Nanobody against a Bacillus DUF4288 domain protein: what the interface rewards, swap by swap

Target, DUF4288 domain-containing protein (possibly one domain of it): MRRIYSAKLLFESILSPSNIPDKIFEERIVLVKAKNQRQVKEIVKQGFPEETYDNAEGGQTNIKLEPF
Starting nanobody (VHH): QVQLVESGGGLVQAGDSLRLSCAASGRTFSDYGMGWFRQALGKEREFVAVISYDGDITYYTDSVKGRFTISRDNAKNTVYLQMNSLKPEDTAVYYCARDRPRGILVIGNYAPDYYWGQGTQVTVSS

Structure prediction before any mutation:
Amino acid sequence: MRRIYSAKLLFESILSPSNIPDKIFEERIVLVKAKNQRQVKEIVKQGFPEETYDNAEGGQTNIKLEPF
Amino acid sequence: QVQLVESGGGLVQAGDSLRLSCAASGRTFSDYGMGWFRQALGKEREFVAVISYDGDITYYTDSVKGRFTISRDNAKNTVYLQMNSLKPEDTAVYYCARDRPRGILVIGNYAPDYYWGQGTQVTVSS
Repeated sequence: MRRIYSAKLLFESILSPSNIPDKIFEERIVLVKAKNQRQVKEIVKQGFPEETYDNAEGGQTNIKLEPF
Repeated sequence: QVQLVESGGGLVQAGDSLRLSCAASGRTFSDYGMGWFRQALGKEREFVAVISYDGDITYYTDSVKGRFTISRDNAKNTVYLQMNSLKPEDTAVYYCARDRPRGILVIGNYAPDYYWGQGTQVTVSS
């Protein structure tokens, strides 16, 4: 039986090439339908793989989900 | 590759209702959650509502709870926004967007999958 869970997730972003040495952190709230809390962790980890994409400043952003 | 087309906007009076539609192209509509966002003139785009891939989960921004209802028809690759008791502050361009696959919905002012429609204008006069 699957239930609805809410989770507050922390993401870290790093821009490259960077004139800004600090990491950027943001929180996102997600709703997850899962059997239990252990499955929530698995679904979230699989649903938010580390990604790299081109940003508006002509460089790249690497974003990853922090451990929870 | 997904294309999203919003329709159903218009000019109405306060208290009226409108139903927005978002038709999606592509083969994987039923694998994804869908959301509605809006942008008023001179403001940032804001979250309105989201619905999970199977319709089991819905979530609304506070200002529309009880007035707006999000729904979907996976056989027609369409998501809807029923807007009742419209107010002038609901005036905006309304956009649909694709959320995360299957069991995850990102809520709030985040666009988790980068696929957006062109929008449909809703104008509510007093």

Numbering is sequential along each chain, not an antibody scheme. The target site is mostly strand: I4, R28 to K33, E51 and Y53 to N55. Greasy I43, V44 and F48 sit beside it, and charged R28, K33 and E51 are spread across it. The binder uses two loops. In CDR2, D56 forms a salt bridge with target K33, while I57 and Y59 rest on L31. In CDR3, R100 reaches G47 and F48, I104 and V106 cover V30 and F48, L105 and I107 pair backbone to backbone with L31 and I29, and Y110 meets R28.

The structures are computed, and so are the binding effects, which are predictions that may turn out wrong. Each trial starts from the current lead, and its swaps are kept only if the result is predicted to beat that lead.

Trial 1 makes two neighboring CDR3 swaps, L105W and V106W. L105 shares a backbone hydrogen bond with target L31, and V106 lies against V30 and F48. The pair is predicted to bind much more weakly, so the start remains the current lead. Neither tryptophan gets a placement the model trusts. Two such bulky rings side by side may crowd the spot.

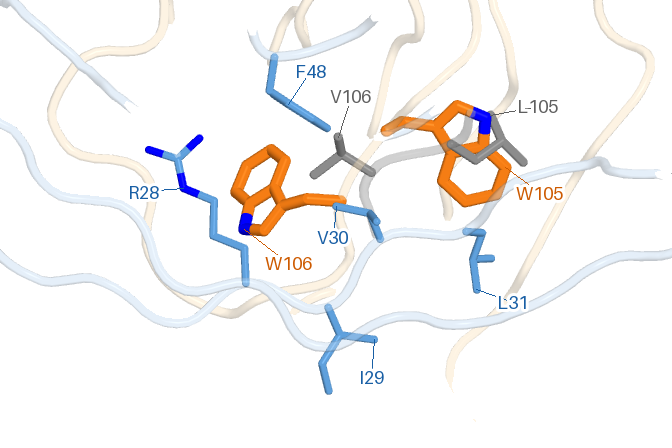
L105W and V106W near target R28, I29, V30, L31 and F48, with old side chains gray, new ones orange and target residues blue. Each close-up shows one of several predicted models, with close polar atoms joined by dashes; the text goes by what most predictions agree on, which may be fewer bonds.

Trial 2 combines D56V in CDR2 with Y110L in CDR3. D56 holds the salt bridge to target K33, and Y110 hydrogen-bonds to R28 and lies along it. Together the swaps are predicted to be harmful, and they are dropped. The new contacts can't be read with confidence, but valine has no charge to offer K33, which probably costs something.

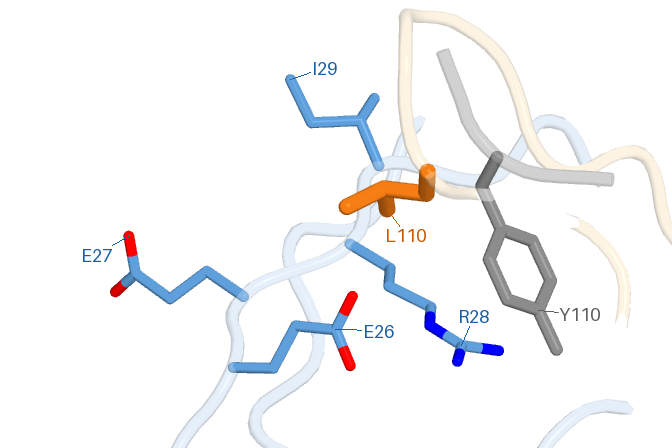
Y110L near target E26, E27, R28 and I29.

Trial 3 brings in two arginines, Y59R in CDR2 and L105R in CDR3. Both old residues meet target L31, Y59 through its side chain and L105 through its backbone. Much weaker binding is predicted, and the current lead stays. The arginines' positions are unclear. Placing two positive charges near a greasy leucine is a likely problem, though the trial can't say which one matters more.

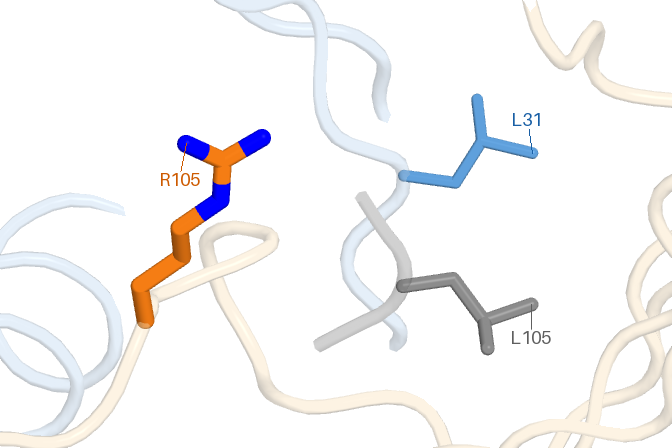
L105R near target L31, with the variant laid onto the earlier design's pose.

Trial 4 changes three CDR3 residues: I107L, Y114R and Y115P. I107 pairs with the backbone of target I29 and rests on I29 and L31. Y114 only grazes Y53, and Y115 has no lasting contact. This set is predicted to bind more tightly and becomes the current lead. L107 keeps every contact I107 had, R114 forms a salt bridge with E51 and lies against Y53, and P115 brushes D54, N55 and A56. The new pairing of opposite charges at E51 is a plausible source of the gain, but the three swaps are not separated.

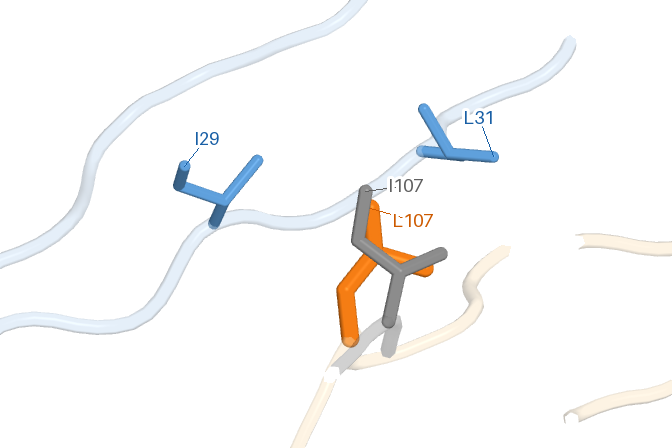
I107L near target I29 and L31.

Trial 5 tests G103M and L105F, both in CDR3. G103 shares a backbone hydrogen bond with target K33, and L105 does the same with L31. The result is predicted to be very harmful, and neither swap is kept. No dependable placement emerges for either new side chain. Both are larger than what they replace, so crowding is possible, but the contacts don't show it.

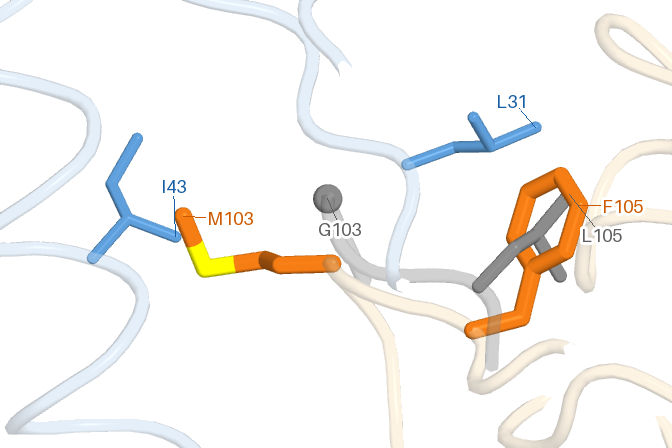
G103M and L105F near target L31 and I43.

Trial 6 pairs Y59G in CDR2 with D113W in CDR3. In the current lead Y59 touches target L31 only lightly. D113 is busier, with hydrogen bonds to Y53 and T61, contact with N55 and a backbone pairing with A56. The design is predicted to bind much more weakly, so the lead holds. The model is unsure where the new residues go. Tryptophan lacks the acid group that D113 offers this polar patch, which may be much of the loss.

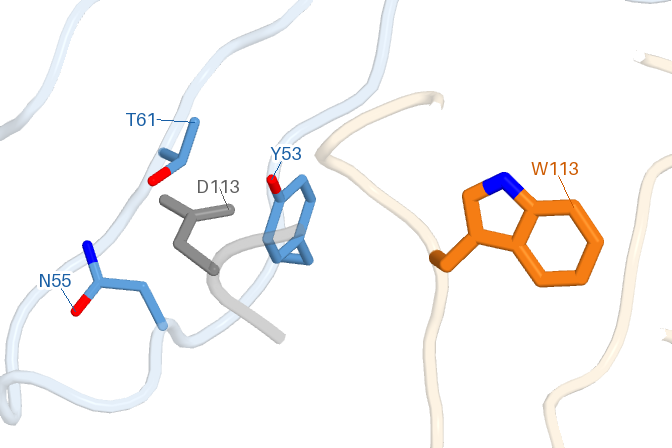
D113W near target Y53, N55 and T61, with the variant laid onto the earlier design's pose.

Trial 7 swaps I57M in CDR2 and G103N in CDR3. I57 rests on target I4 and K33, and G103 still has only its backbone bond to K33. Here tighter binding is predicted, and both swaps join the current lead. M57 keeps the contacts of I57. N103 keeps the backbone bond and adds side-chain contact with K33. A polar side chain beside a lysine is a reasonable fit, though the share of each swap is unknown.

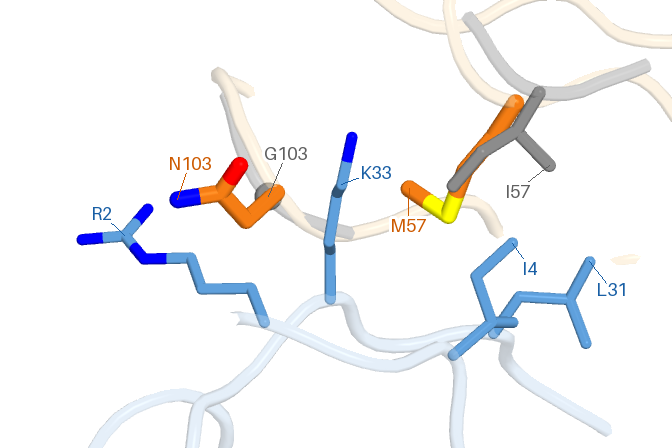
I57M and G103N near target R2, I4, L31 and K33.

Trial 8 sets V106L beside Y110R, both in CDR3. V106 now covers target R28, V30 and F48, while Y110 lies against F11, F48 and I63. The pair is predicted to be harmful and is not carried forward. L106 loses V30, and R110 merely grazes R28. The salt bridge from R100 to E51 disappears as well. An arginine facing R28 sets like charges together, a likely part of the cost.

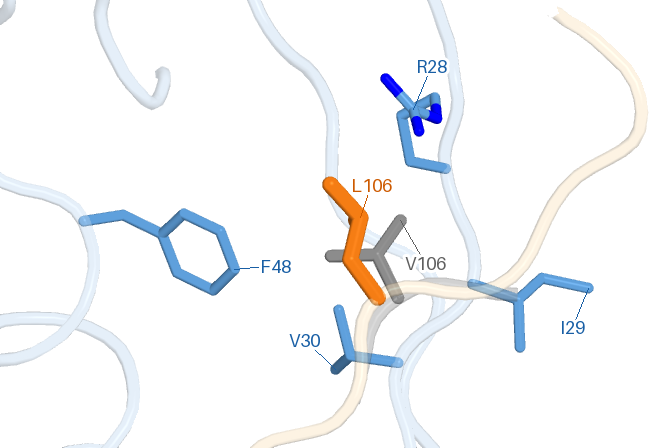
V106L near target R28, I29, V30 and F48.

Trial 9 repeats V106L, this time with P112D. V106 has the same three neighbors as before, and P112 lightly touches target E26 and R28. Weaker binding is predicted again, and the lead is unchanged. L106 keeps all three neighbors and D112 has no lasting contact, yet Y110 comes away from F11, F48 and I63. The contacts don't settle which swap is to blame.

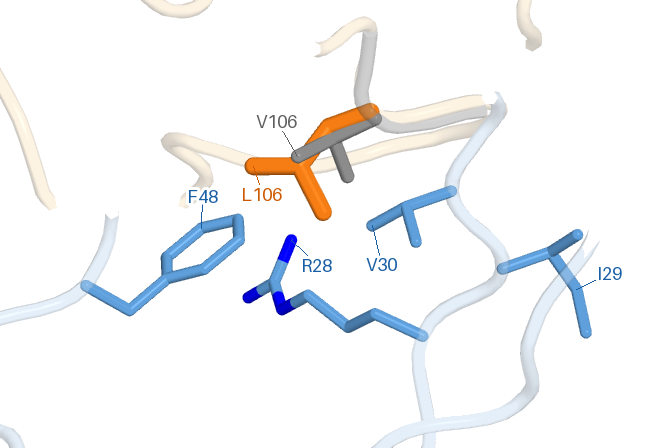
V106L near target R28, I29, V30 and F48.

Trial 10 alters three positions: D56T in CDR2, with I104T and L105R in CDR3. D56 holds target K33, I104 sits among I43, G47 and F48, and L105 pairs with the backbone of L31. The set is predicted to be very harmful, and the current lead survives. None of the new residues can be placed reliably. Threonine can't replace the charge that D56 gives K33, one probable loss among several.

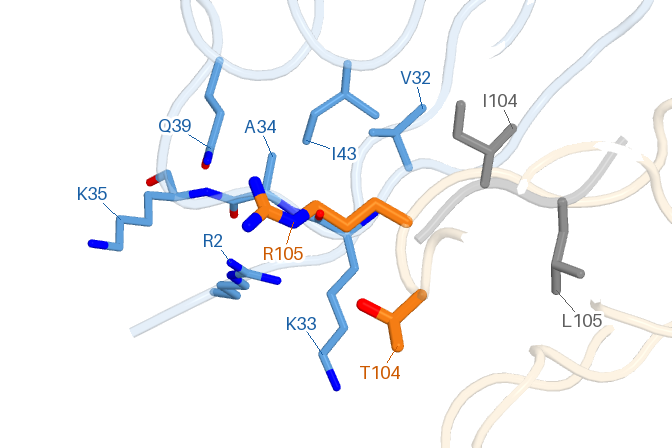
I104T and L105R near target R2, V32, K33, A34, K35, Q39 and I43, with the variant laid onto the earlier design's pose.

Trial 11 joins N103F and P115Y in CDR3. N103 contacts target K33 with both backbone and side chain, and P115 rests on N55 and A56. Much weaker binding is predicted, so N103 and P115 stay. F103 actually keeps K33 and adds R2, but Y115 finds no lasting contact, and D113 loses its hydrogen bond to Y53. The damage may therefore lie around Y53 to A56 rather than at K33, though this is only a guess.

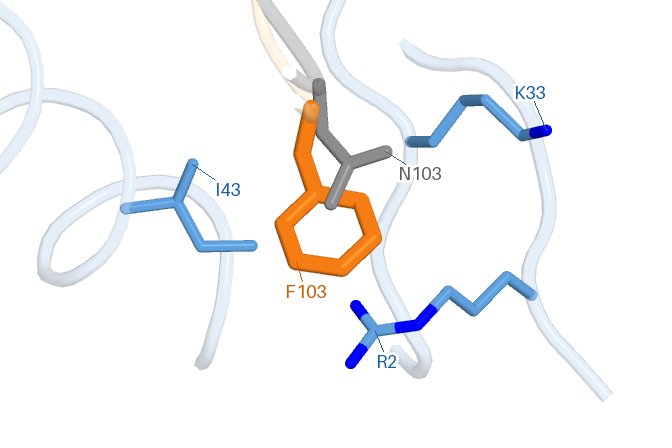
N103F near target R2, K33 and I43.

Trial 12 combines Y59Q in CDR2 with L105V and R114W in CDR3. Y59 and L105 both meet target L31, and R114 holds E51 by a salt bridge while lying on Y53. The design is predicted to bind far more weakly than the current lead, which stays. The new contacts are not trustworthy. Tryptophan has no positive charge for E51, so that salt bridge can't form, but the other two swaps may hurt too.

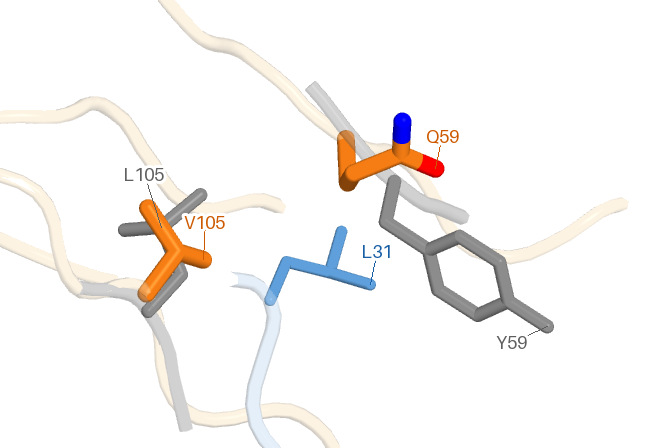
Y59Q and L105V near target L31.

Trial 13 makes the swaps M57S, Y110R and R114H. M57 rests on target I4 and K33, Y110 on F11, F48 and I63, and R114 on Y53 with its salt bridge to E51. A large loss of binding is predicted, and all three are dropped. Their placements are uncertain. Small, polar serine is a poor stand-in for methionine against greasy I4, which probably contributes.

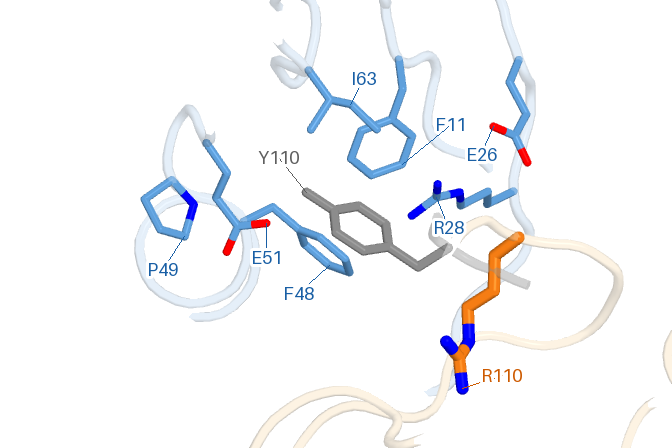
Y110R near target F11, E26, R28, F48, P49, E51 and I63.

Trial 14 puts serine at two CDR3 positions, V106S and Y110S. V106 covers target R28, V30 and F48, and Y110 covers F11, F48 and I63. The two are predicted to be very harmful together, and the lead stands. S106 only skims I29 and V30, and S110 only skims R28. Serine is probably too small and polar to cover these greasy residues.

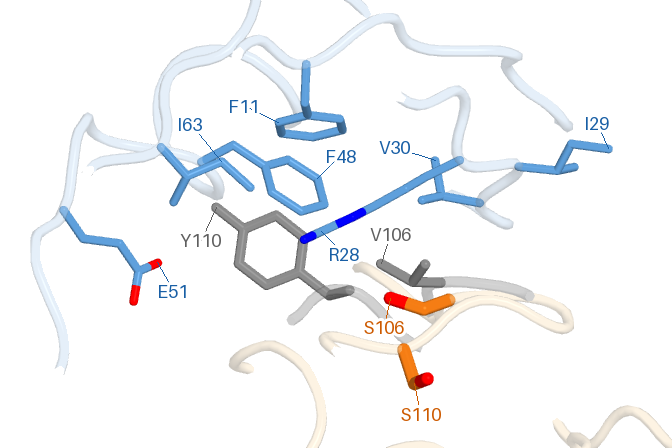
V106S and Y110S near target F11, R28, I29, V30, F48, E51 and I63.

Trial 15 tries L107W and R114K in CDR3. L107 pairs with the backbone of target I29 and rests on I29 and L31, and R114 bridges to E51 and touches Y53. Much weaker binding is predicted, and neither swap is kept. The model gives no clear view of the new contacts. Lysine keeps the positive charge, so the bulk of tryptophan is a natural suspect, but not a proven one.

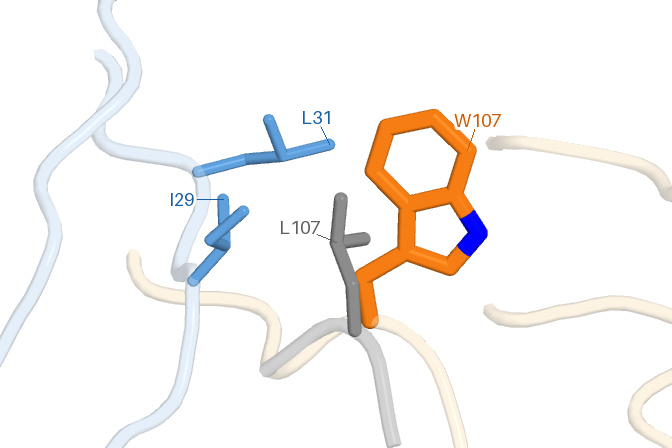
L107W near target I29 and L31.

Trial 16 strips back three side chains: Y59G in CDR2, plus V106S and Y110G in CDR3. Y59 rests on target L31, V106 on R28, V30 and F48, and Y110 on F11, F48 and I63. The result is predicted to bind much more weakly, leaving the lead in place. G59 touches nothing steadily, and S106 and G110 make only passing contact. Lost greasy surface is the likely reason.

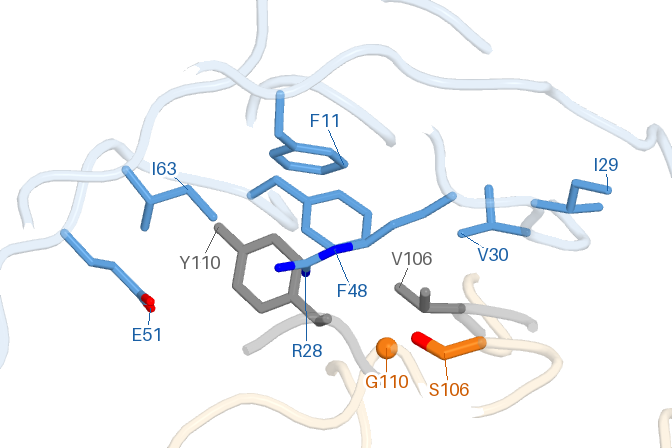
V106S and Y110G near target F11, R28, I29, V30, F48, E51 and I63.

Trial 17 pairs R100G with P112D in CDR3. R100 hydrogen-bonds to the backbone of target G47, rests on F48 and forms a salt bridge with E51, while P112 lightly touches E26 and R28. Tighter binding is predicted, and the design becomes the current lead. G100 has no lasting contact and D112 just reaches Y53, but P101 now rests on G47 and F48, and I104 regains V30. Removing the bulky arginine may make room for P101. The two swaps can't be told apart.

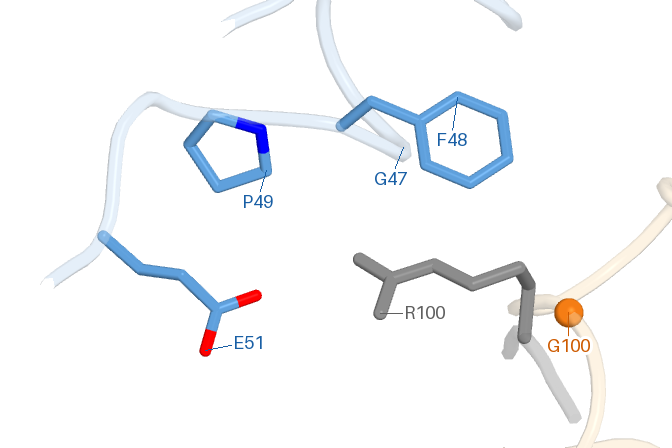
R100G near target G47, F48, P49 and E51.

That last lead is the best design overall, predicted to bind much more tightly than the start. It carries I57M, R100G, G103N, I107L, P112D, Y114R and Y115P.

Final design: QVQLVESGGGLVQAGDSLRLSCAASGRTFSDYGMGWFRQALGKEREFVAVISYDGDMTYYTDSVKGRFTISRDNAKNTVYLQMNSLKPEDTAVYYCARDGPRNILVLGNYADDRPWGQGTQVTVSS

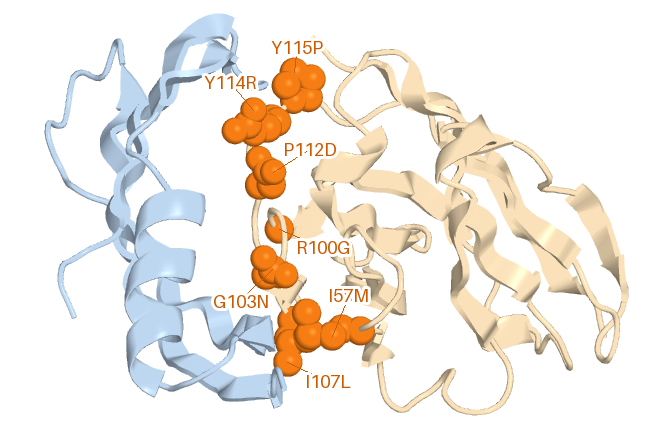
The whole final complex, with the target pale blue, the binder pale orange and the side chains that differ from the start as orange spheres.

What does this target want from a binder? The predictions favor an acid at 56 for target K33, and a greasy side chain at 57 for I4, where isoleucine and methionine both serve. Along CDR3, they favor asparagine at 103 by K33, isoleucine at 104 by V30, I43 and F48, and leucine at 105 and 107 along the strand from I29 to L31. Valine looks best at 106: leucine there goes with weaker predicted binding, and serine or tryptophan with much weaker. Keep tyrosine at 110, aspartate at 113 for Y53 and T61, arginine at 114 for E51 and proline at 115 by N55 and A56.

Avoid arginine at 105 or 110, tryptophan along 105 to 107, and small polar residues at 106 and 110. Position 100 seems able to give up its arginine while R114 holds E51. P112D appears in one weaker and one tighter design, so its effect depends on its company or is small. Nearly all of this comes from swaps made together, so each position's share remains an inference.